# Substitutions in a nanobody directed at Listeria PgdA

The target was the NodB homology domain of the peptidoglycan-N-acetylglucosamine deacetylase PgdA from Listeria monocytogenes serotype 1/2a.

Target sequence: KRIALTFDDGPSSSVTPGVLDTLKRHNVKATFFVLGSSVIQNPGLVKRELEEGHQVGSHSWDHPQLTKQSTQEVYNQILKTQKAVFDQTGYFPTTMRPPYGAVNKQVAEEIGLPIIQWSVDTEDWKYRNAGIVTKKVLAGATDGAIVLMHDIHKTTAASLDTTLTKLKSQGYEFV

Starting nanobody (VHH), numbered sequentially along the chain: EVQLLESGGGEVQPGGSLRLSCAASGFDLSLALSSWYRQAPGKQREWVSVINSEGKIQYAESVKGRFTISRDNAKNTLYLQMSSLRAEDTAVYYCTSLGYLDENKEDFGLYWGQGTLVTVKP

Every structure and binding outcome below is a prediction drawn from a computed model of the interface, and none was measured.

1. The binder bearing valine 50 to tyrosine, lysine 56 to tyrosine and isoleucine 57 to methionine in CDR2, plus leucine 98 to glutamine in CDR3, was predicted to stick to the target far worse than the running best, the starting design. Val50 had rested against target Phe86 and Phe92, Lys56 against Phe86, and Leu98 against Leu79 and Lys83, while Ile57 only grazed Phe86. The mutant could not be placed reliably, so crowding at position 50 and lost hydrophobic contact at 98 remained conjectures.

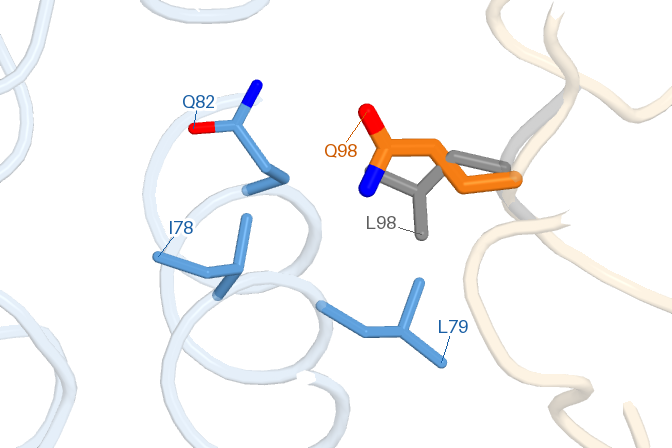
Leucine 98 to glutamine near target Ile78, Leu79 and Gln82, with the old binder overlaid on the new pose, the old side chain gray, the new one orange and target residues blue. The close-ups each come from a single predicted structure, whose polar contacts are dashed; the text counts only contacts that most of the models share.

2. Carrying leucine 33 to tyrosine in CDR1, the binder formed a predicted interaction far weaker than that of the running best. Leu33 had sat against target Lys83 and Phe86, and the mutant had no dependable binding geometry. This site probably lacked room for the larger, more rigid ring.

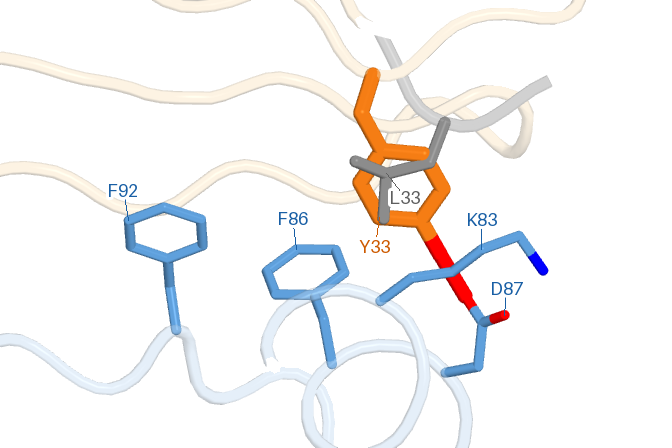
Leucine 33 to tyrosine, with target Lys83, Phe86, Asp87 and Phe92.

3. The mutant with valine 50 to isoleucine in CDR2, and phenylalanine 108 to asparagine and leucine 110 to glutamine in CDR3, was a far weaker predicted binder than the running best. Besides the aromatic contacts of Val50, Phe108 had covered target Lys80 and Lys83, and Leu110 had met Tyr75 and Leu79. No trustworthy complex emerged. Polar amides plausibly suited these nonpolar contacts poorly, although the bulkier Ile50 may have contributed.

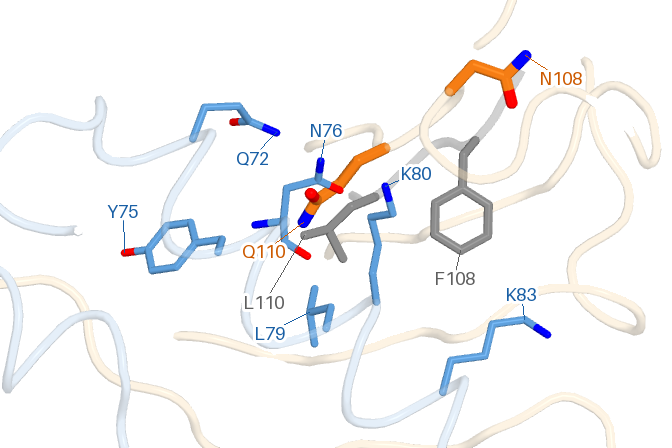
Leucine 110 to glutamine and phenylalanine 108 to asparagine, with target Tyr75, Leu79, Lys80 and Lys83.

4. The binder bearing lysine 56 to isoleucine and glutamine 58 to phenylalanine in CDR2, with leucine 98 to tyrosine and phenylalanine 108 to glutamate, was expected to adhere less well than the running best. All four original residues had touched the target, with Gln58 meeting Phe86, Tyr91 and Phe92 and hydrogen bonding to the Phe92 backbone. The mutant's placement was uncertain, and no single substitution could be blamed.

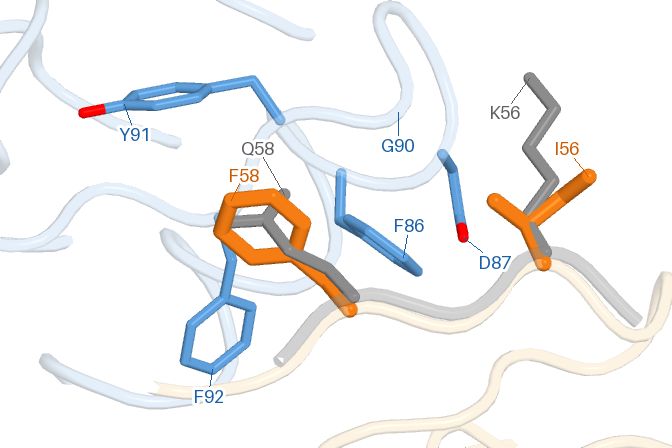
Glutamine 58 to phenylalanine and lysine 56 to isoleucine, with target Phe86, Asp87, Tyr91 and Phe92.

5. With glutamine 58 to alanine, leucine 98 to phenylalanine and phenylalanine 108 to tyrosine, the modeled interaction was far stronger than that of the running best, and all three substitutions were carried forward. Ala58 retained only target Phe86, Phe98 lay against Leu79 and Lys80 instead of Leu79 and Lys83, and Tyr108 kept only Lys80. The hydrogen bonds from binder positions 58 and 44 to the target backbone at Phe92 and Ala108 disappeared. These changes, mostly losses, did not explain the gain.

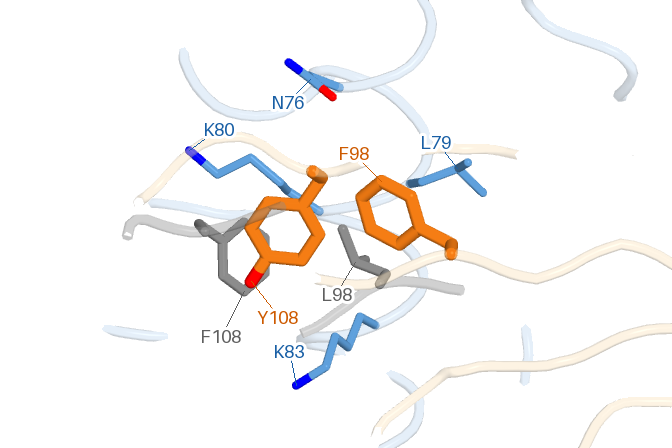
Leucine 98 to phenylalanine and phenylalanine 108 to tyrosine, with target Asn76, Leu79, Lys80 and Lys83.

6. The phenylalanine 98 to leucine mutant, set against the running best, was a roughly equivalent predicted binder and was not kept. Leu98 held target Leu79 and Lys80 and regained Lys83. Framework Gln44 and Arg45 gained contacts, while binder Leu33 lost target Phe86. Either hydrophobic residue evidently served at 98, suggesting that the preceding gain owed more to Ala58, Tyr108 or both.

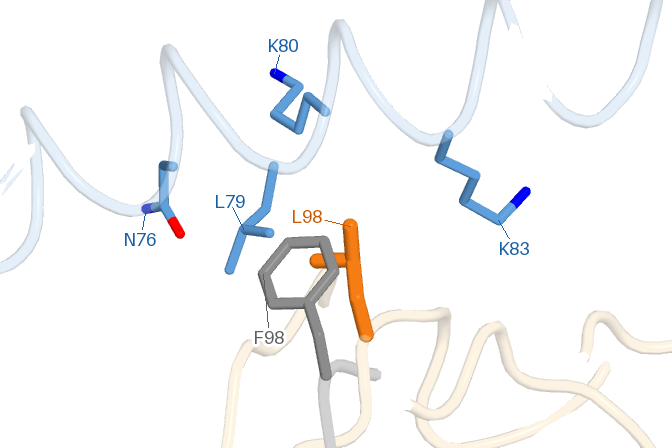
Phenylalanine 98 to leucine, with target Asn76, Leu79, Lys80 and Lys83.

7. The binder bearing lysine 56 to arginine, phenylalanine 98 to leucine and glycine 99 to valine was predicted to hold the target less well than the running best. Lys56 had touched target Phe86 and hydrogen bonded to the Asp87 backbone; Arg56 added a bond to the Phe86 backbone. Leu98 traded target Lys80 for Lys83, and Val99, like the glycine, made no lasting contact. Binder Tyr100 and Glu106 gained contacts and Leu33 lost one, hinting at a shifted fit without clearly explaining the decline.

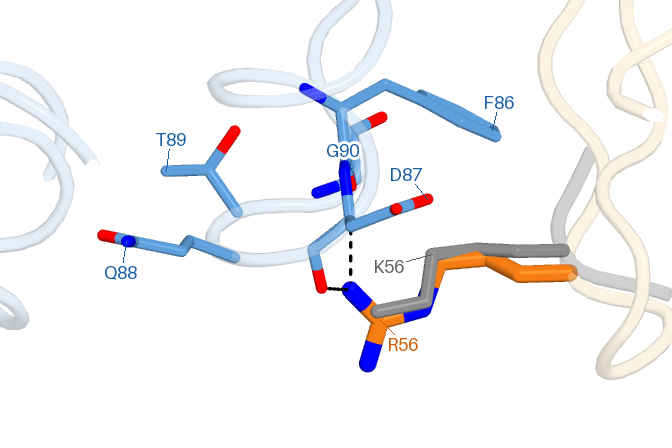
Lysine 56 to arginine, with target Phe86, Asp87 and Gly90.

8. Carrying aspartate 28 to threonine in CDR1, lysine 56 to arginine, and aspartate 102 to serine and glutamate 103 to proline in CDR3, the binder formed a weaker computed interaction than the running best. Arg56 kept the lysine's contacts and reached target Gly90, and binder Tyr108 gained target Lys83. The other substituted positions never engaged the target steadily. The contacts did not account for the loss, though proline may have restricted the loop unfavorably.

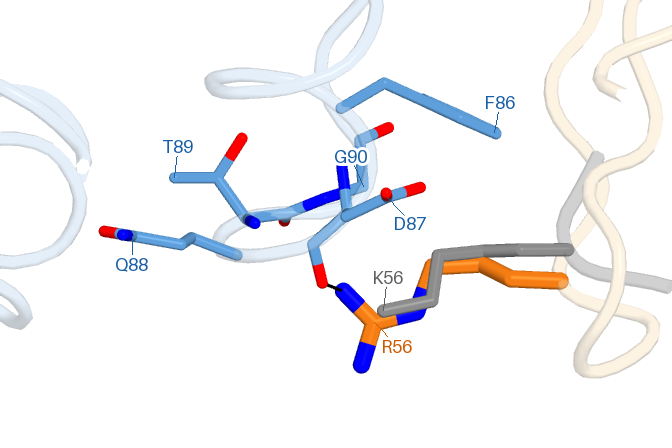
Lysine 56 to arginine beside the target segment from Phe86 to Gly90.

9. The mutant combining leucine 33 to aspartate, lysine 56 to phenylalanine and isoleucine 57 to phenylalanine was a far weaker predicted binder than the running best. Its orientation on the target was unresolved. Aspartate introduced a charge where Leu33 had met target Lys83 and Phe86, and a phenylalanine side chain could not reproduce the bond from Lys56 to the target backbone. Either could have mattered, as could added bulk at the peripheral position 57.

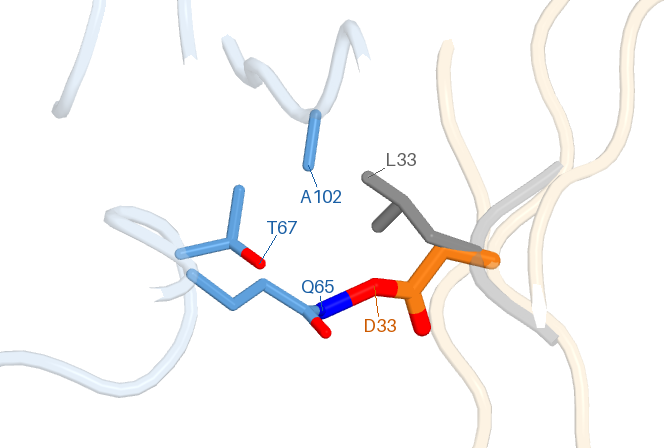
Leucine 33 to aspartate, with the old binder overlaid on the new pose and target Gln65, Thr67 and Ala102.

10. The binder bearing valine 50 to isoleucine, asparagine 52 to valine and tyrosine 108 to aspartate was expected to stick far worse than the running best. Asn52 in CDR2 had leaned on target Phe86 and hydrogen bonded to Asp87, a bond the valine side chain cannot make. Aspartate removed the ring lying against target Lys80, and isoleucine added bulk beside Phe86 and Phe92. No credible complex was obtained, and these possible costs could not be separated.

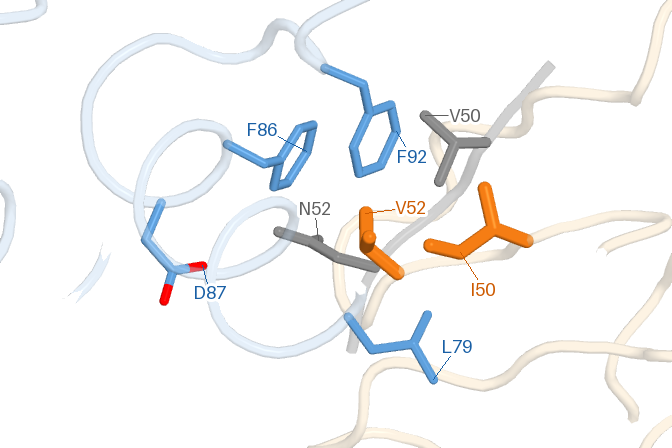
Asparagine 52 to valine and valine 50 to isoleucine, with target Leu79, Phe86, Asp87 and Phe92.

11. With asparagine 52 to tyrosine, lysine 56 to valine, phenylalanine 98 to valine and tyrosine 108 to asparagine, the predicted interaction was far weaker than that of the running best. The substitutions replaced both CDR2 hydrogen-bonding partners of target Asp87 and shrank the CDR3 side chains covering Leu79 and Lys80. Disturbing both regions was a plausible cause, but the mutant's binding mode was too uncertain to confirm it.

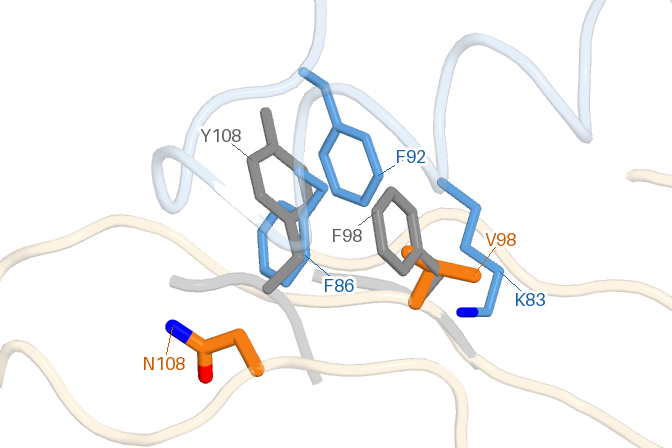
Phenylalanine 98 to valine and tyrosine 108 to asparagine, with the old binder overlaid on the new pose and target Lys83, Phe86 and Phe92.

12. The mutant with aspartate 28 to isoleucine, lysine 56 to arginine and phenylalanine 98 to leucine was, by prediction, about equivalent to the running best and was not retained. Ile28 found no steady partner. Arg56 added target Gly90 and a bond to the Phe86 backbone, and Leu98 added Lys83, while binder Leu33 lost Phe86. Because mutant 7 shared Arg56 and Leu98, its decline may have involved Val99 in that setting.

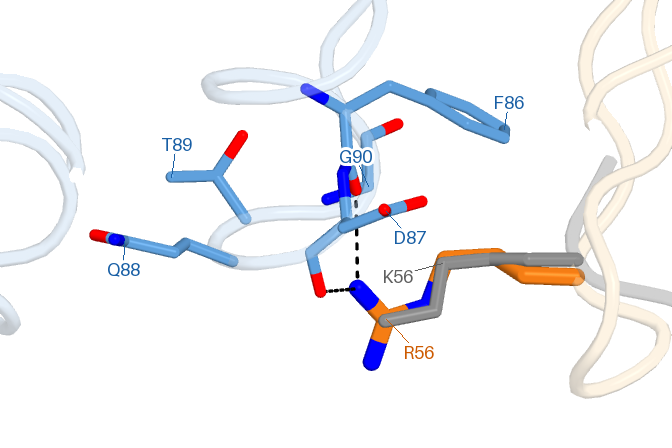
Lysine 56 to arginine near target Phe86, Asp87 and Gly90.

13. The binder bearing lysine 56 to arginine, phenylalanine 98 to leucine, aspartate 102 to glycine and glutamate 106 to aspartate was computed to stick about as well as the running best, which stayed unchanged. Arg56 and Leu98 repeated their contacts from mutant 12, and positions 102 and 106 remained unengaged. Binder Gln44 and Arg45 gained bonds to the target backbone, and Tyr100 reached target Lys83, but these additions brought no evident benefit.

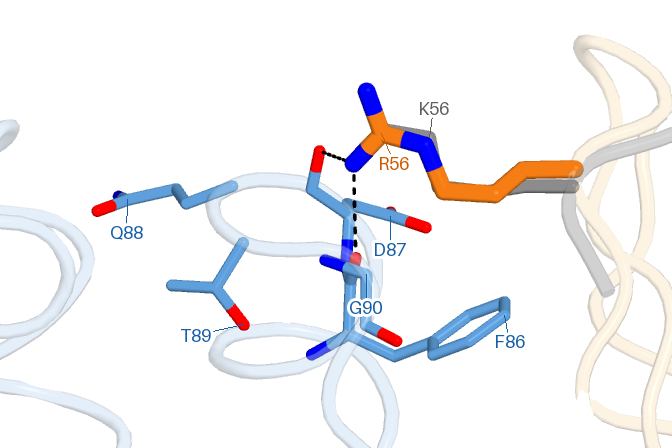
Lysine 56 to arginine, with target residues Phe86 through Gly90.

14. Carrying glycine 109 to tyrosine in CDR3, the binder formed a predicted interaction far stronger than that of the running best, and it became the new running best. Gly109 had made no stable contact, and Tyr109 only brushed target Gln72 and Asn76. The gain belonged to this substitution alone, yet such light contact hardly explained it. Replacing a flexible glycine may have steadied its neighbors, Tyr108 and Leu110, against the target helix.

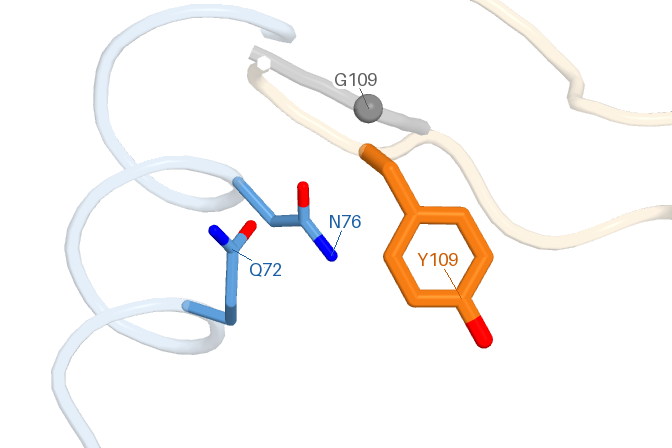
Glycine 109 to tyrosine, with target Gln72 and Asn76.

15. The mutant with aspartate 28 to isoleucine and serine 30 to glycine in CDR1, and tyrosine 100 to glutamine and asparagine 104 to aspartate in CDR3, was about equal to the running best in predicted binding and was not kept. None of these positions touched the target consistently before or after, which probably accounted for their tolerance of changes in size and charge.

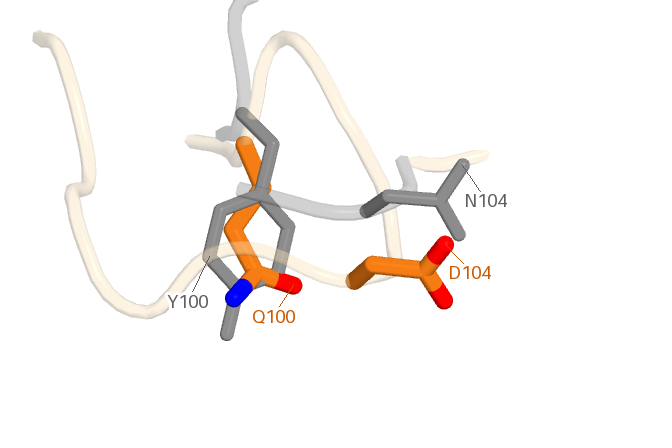
Tyrosine 100 to glutamine and asparagine 104 to aspartate, with no target residue near enough to draw.

16. The binder bearing lysine 56 to isoleucine, phenylalanine 98 to leucine and tyrosine 109 to phenylalanine was predicted to stick worse than the running best. Ile56 still touched target Phe86 but lost the bond to the Asp87 backbone. Leu98 exchanged target Asn76 for Lys83, and Phe109 lost the light contact with Gln72 and Asn76. New contacts from binder Gln44, Arg45 and Tyr100 did not compensate. Since Leu98 had earlier been neutral, the missing polar groups at 56 and 109 were the likelier causes.

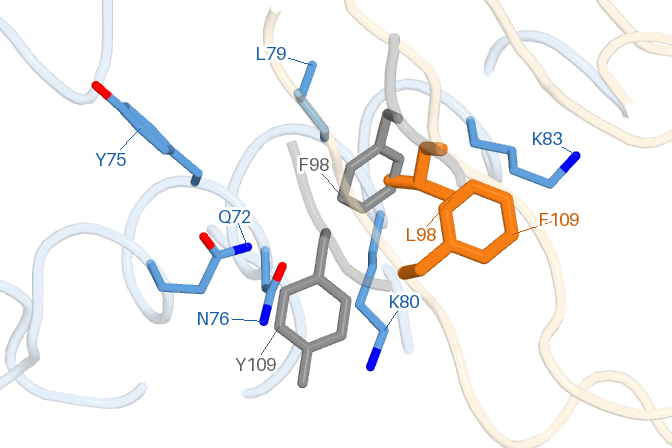
Phenylalanine 98 to leucine and tyrosine 109 to phenylalanine, with target Gln72, Asn76, Leu79, Lys80 and Lys83.

17. With lysine 56 to arginine, isoleucine 57 to threonine, glycine 99 to valine and aspartate 102 to glycine, the modeled interaction was stronger than that of the running best, and all four were carried forward. Arg56 bonded to the backbone of target Phe86 as well as Asp87 and reached Gly90, consistent with arginine's extra hydrogen-bond donors. Thr57, like isoleucine, only skimmed Phe86, and positions 99 and 102 had no steady partner. Arg56, Val99 and Gly102 had all appeared in unimproved mutants, so the gain may have depended on Thr57, on the combination, or on the presence of Phe98 and Tyr109.

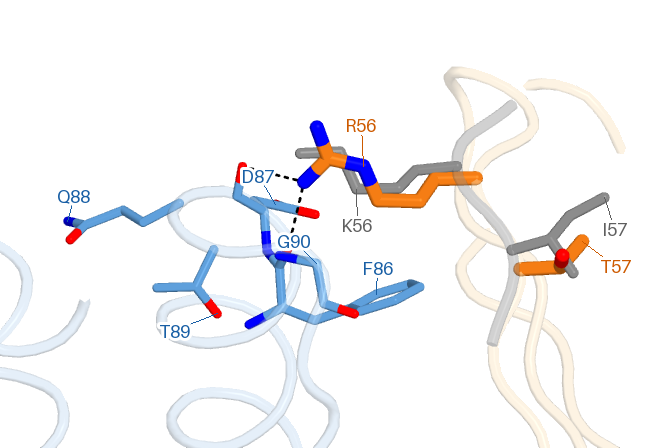
Lysine 56 to arginine and isoleucine 57 to threonine, with target Phe86, Asp87 and Gly90.

18. The glutamate 106 to tyrosine mutant, set against the running best, was an approximately equivalent predicted binder and was not adopted. Glu106 in CDR3 had scarcely reached target Asn76, whereas Tyr106 lay against Gln72, Glu73 and Asn76 and bonded to Asn76 through its own backbone. Binder Lys105 gained a salt bridge with target Glu73. Framework Trp112, however, lost target Tyr75, which may have offset these additions.

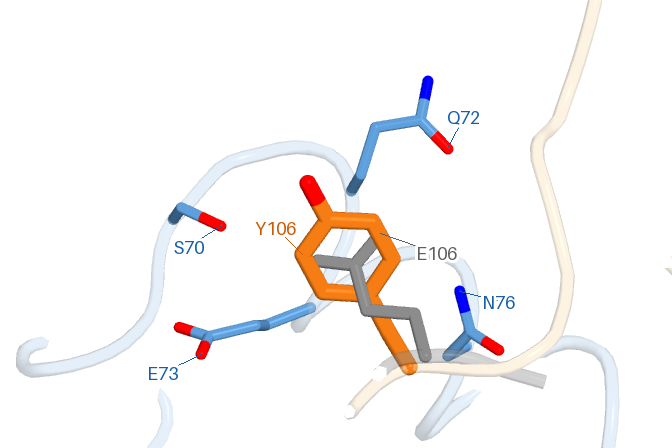
Glutamate 106 to tyrosine, with target Ser70, Gln72, Glu73 and Asn76.

19. Carrying tyrosine 108 to glutamate, the binder formed a weaker predicted interaction than the running best. Glu108 kept the hydrogen bond from its backbone to target Asn76 but lost the contact with Lys80, and a new bond from binder Asp107 to Asn76 did not compensate. The glutamate formed no salt bridge, suggesting that a ring lying along the lysine suited this position better than an opposite charge.

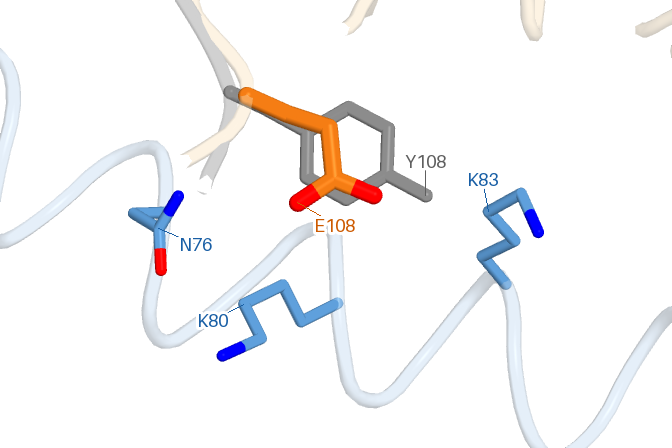
Tyrosine 108 to glutamate, with target Asn76, Lys80 and Lys83.

Mutant 17 was the best design overall, with a confidently modeled interface and far stronger predicted binding than the start. It had acquired Arg56, Thr57, Ala58, Phe98, Val99, Gly102, Tyr108 and Tyr109.

Final sequence: EVQLLESGGGEVQPGGSLRLSCAASGFDLSLALSSWYRQAPGKQREWVSVINSEGRTAYAESVKGRFTISRDNAKNTLYLQMSSLRAEDTAVYYCTSFVYLGENKEDYYLYWGQGTLVTVKP

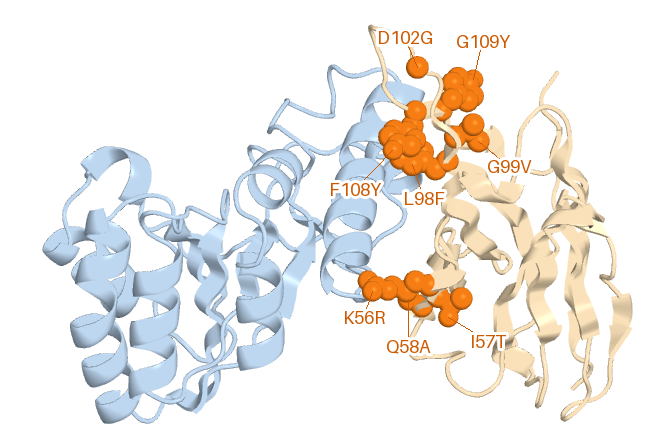
The whole final complex, with the target pale blue, the binder pale orange and side chains that differ from the start as orange spheres.

The predictions favored a binder covering two adjoining target regions. Around target Phe86 and Phe92, they favored modest aliphatic side chains at binder positions 33 and 50, alongside framework Trp47, and alanine sufficed at 58. Hydrogen-bond donors completed this patch, with Asn52 meeting target Asp87 and lysine or arginine at 56 meeting the target backbone.

Along the target helix from Gln72 to Lys83, they favored phenylalanine or leucine at binder position 98, an aromatic ring at 108 and tyrosine rather than glycine at 109. Binder Leu110 and Trp112 covered target Tyr75, and Asp107 supplied a salt bridge to Lys80.

The clearest substitutions to avoid were tyrosine at 33 and glutamate at 108. Combined mutants also argued, less directly, against aspartate at 33, larger residues at 50, replacing Asn52, hydrophobic or aromatic residues at 56, and small or flexible polar residues at 98, 108 or 110. Extra contacts at the edge of the interface did not by themselves improve predicted binding.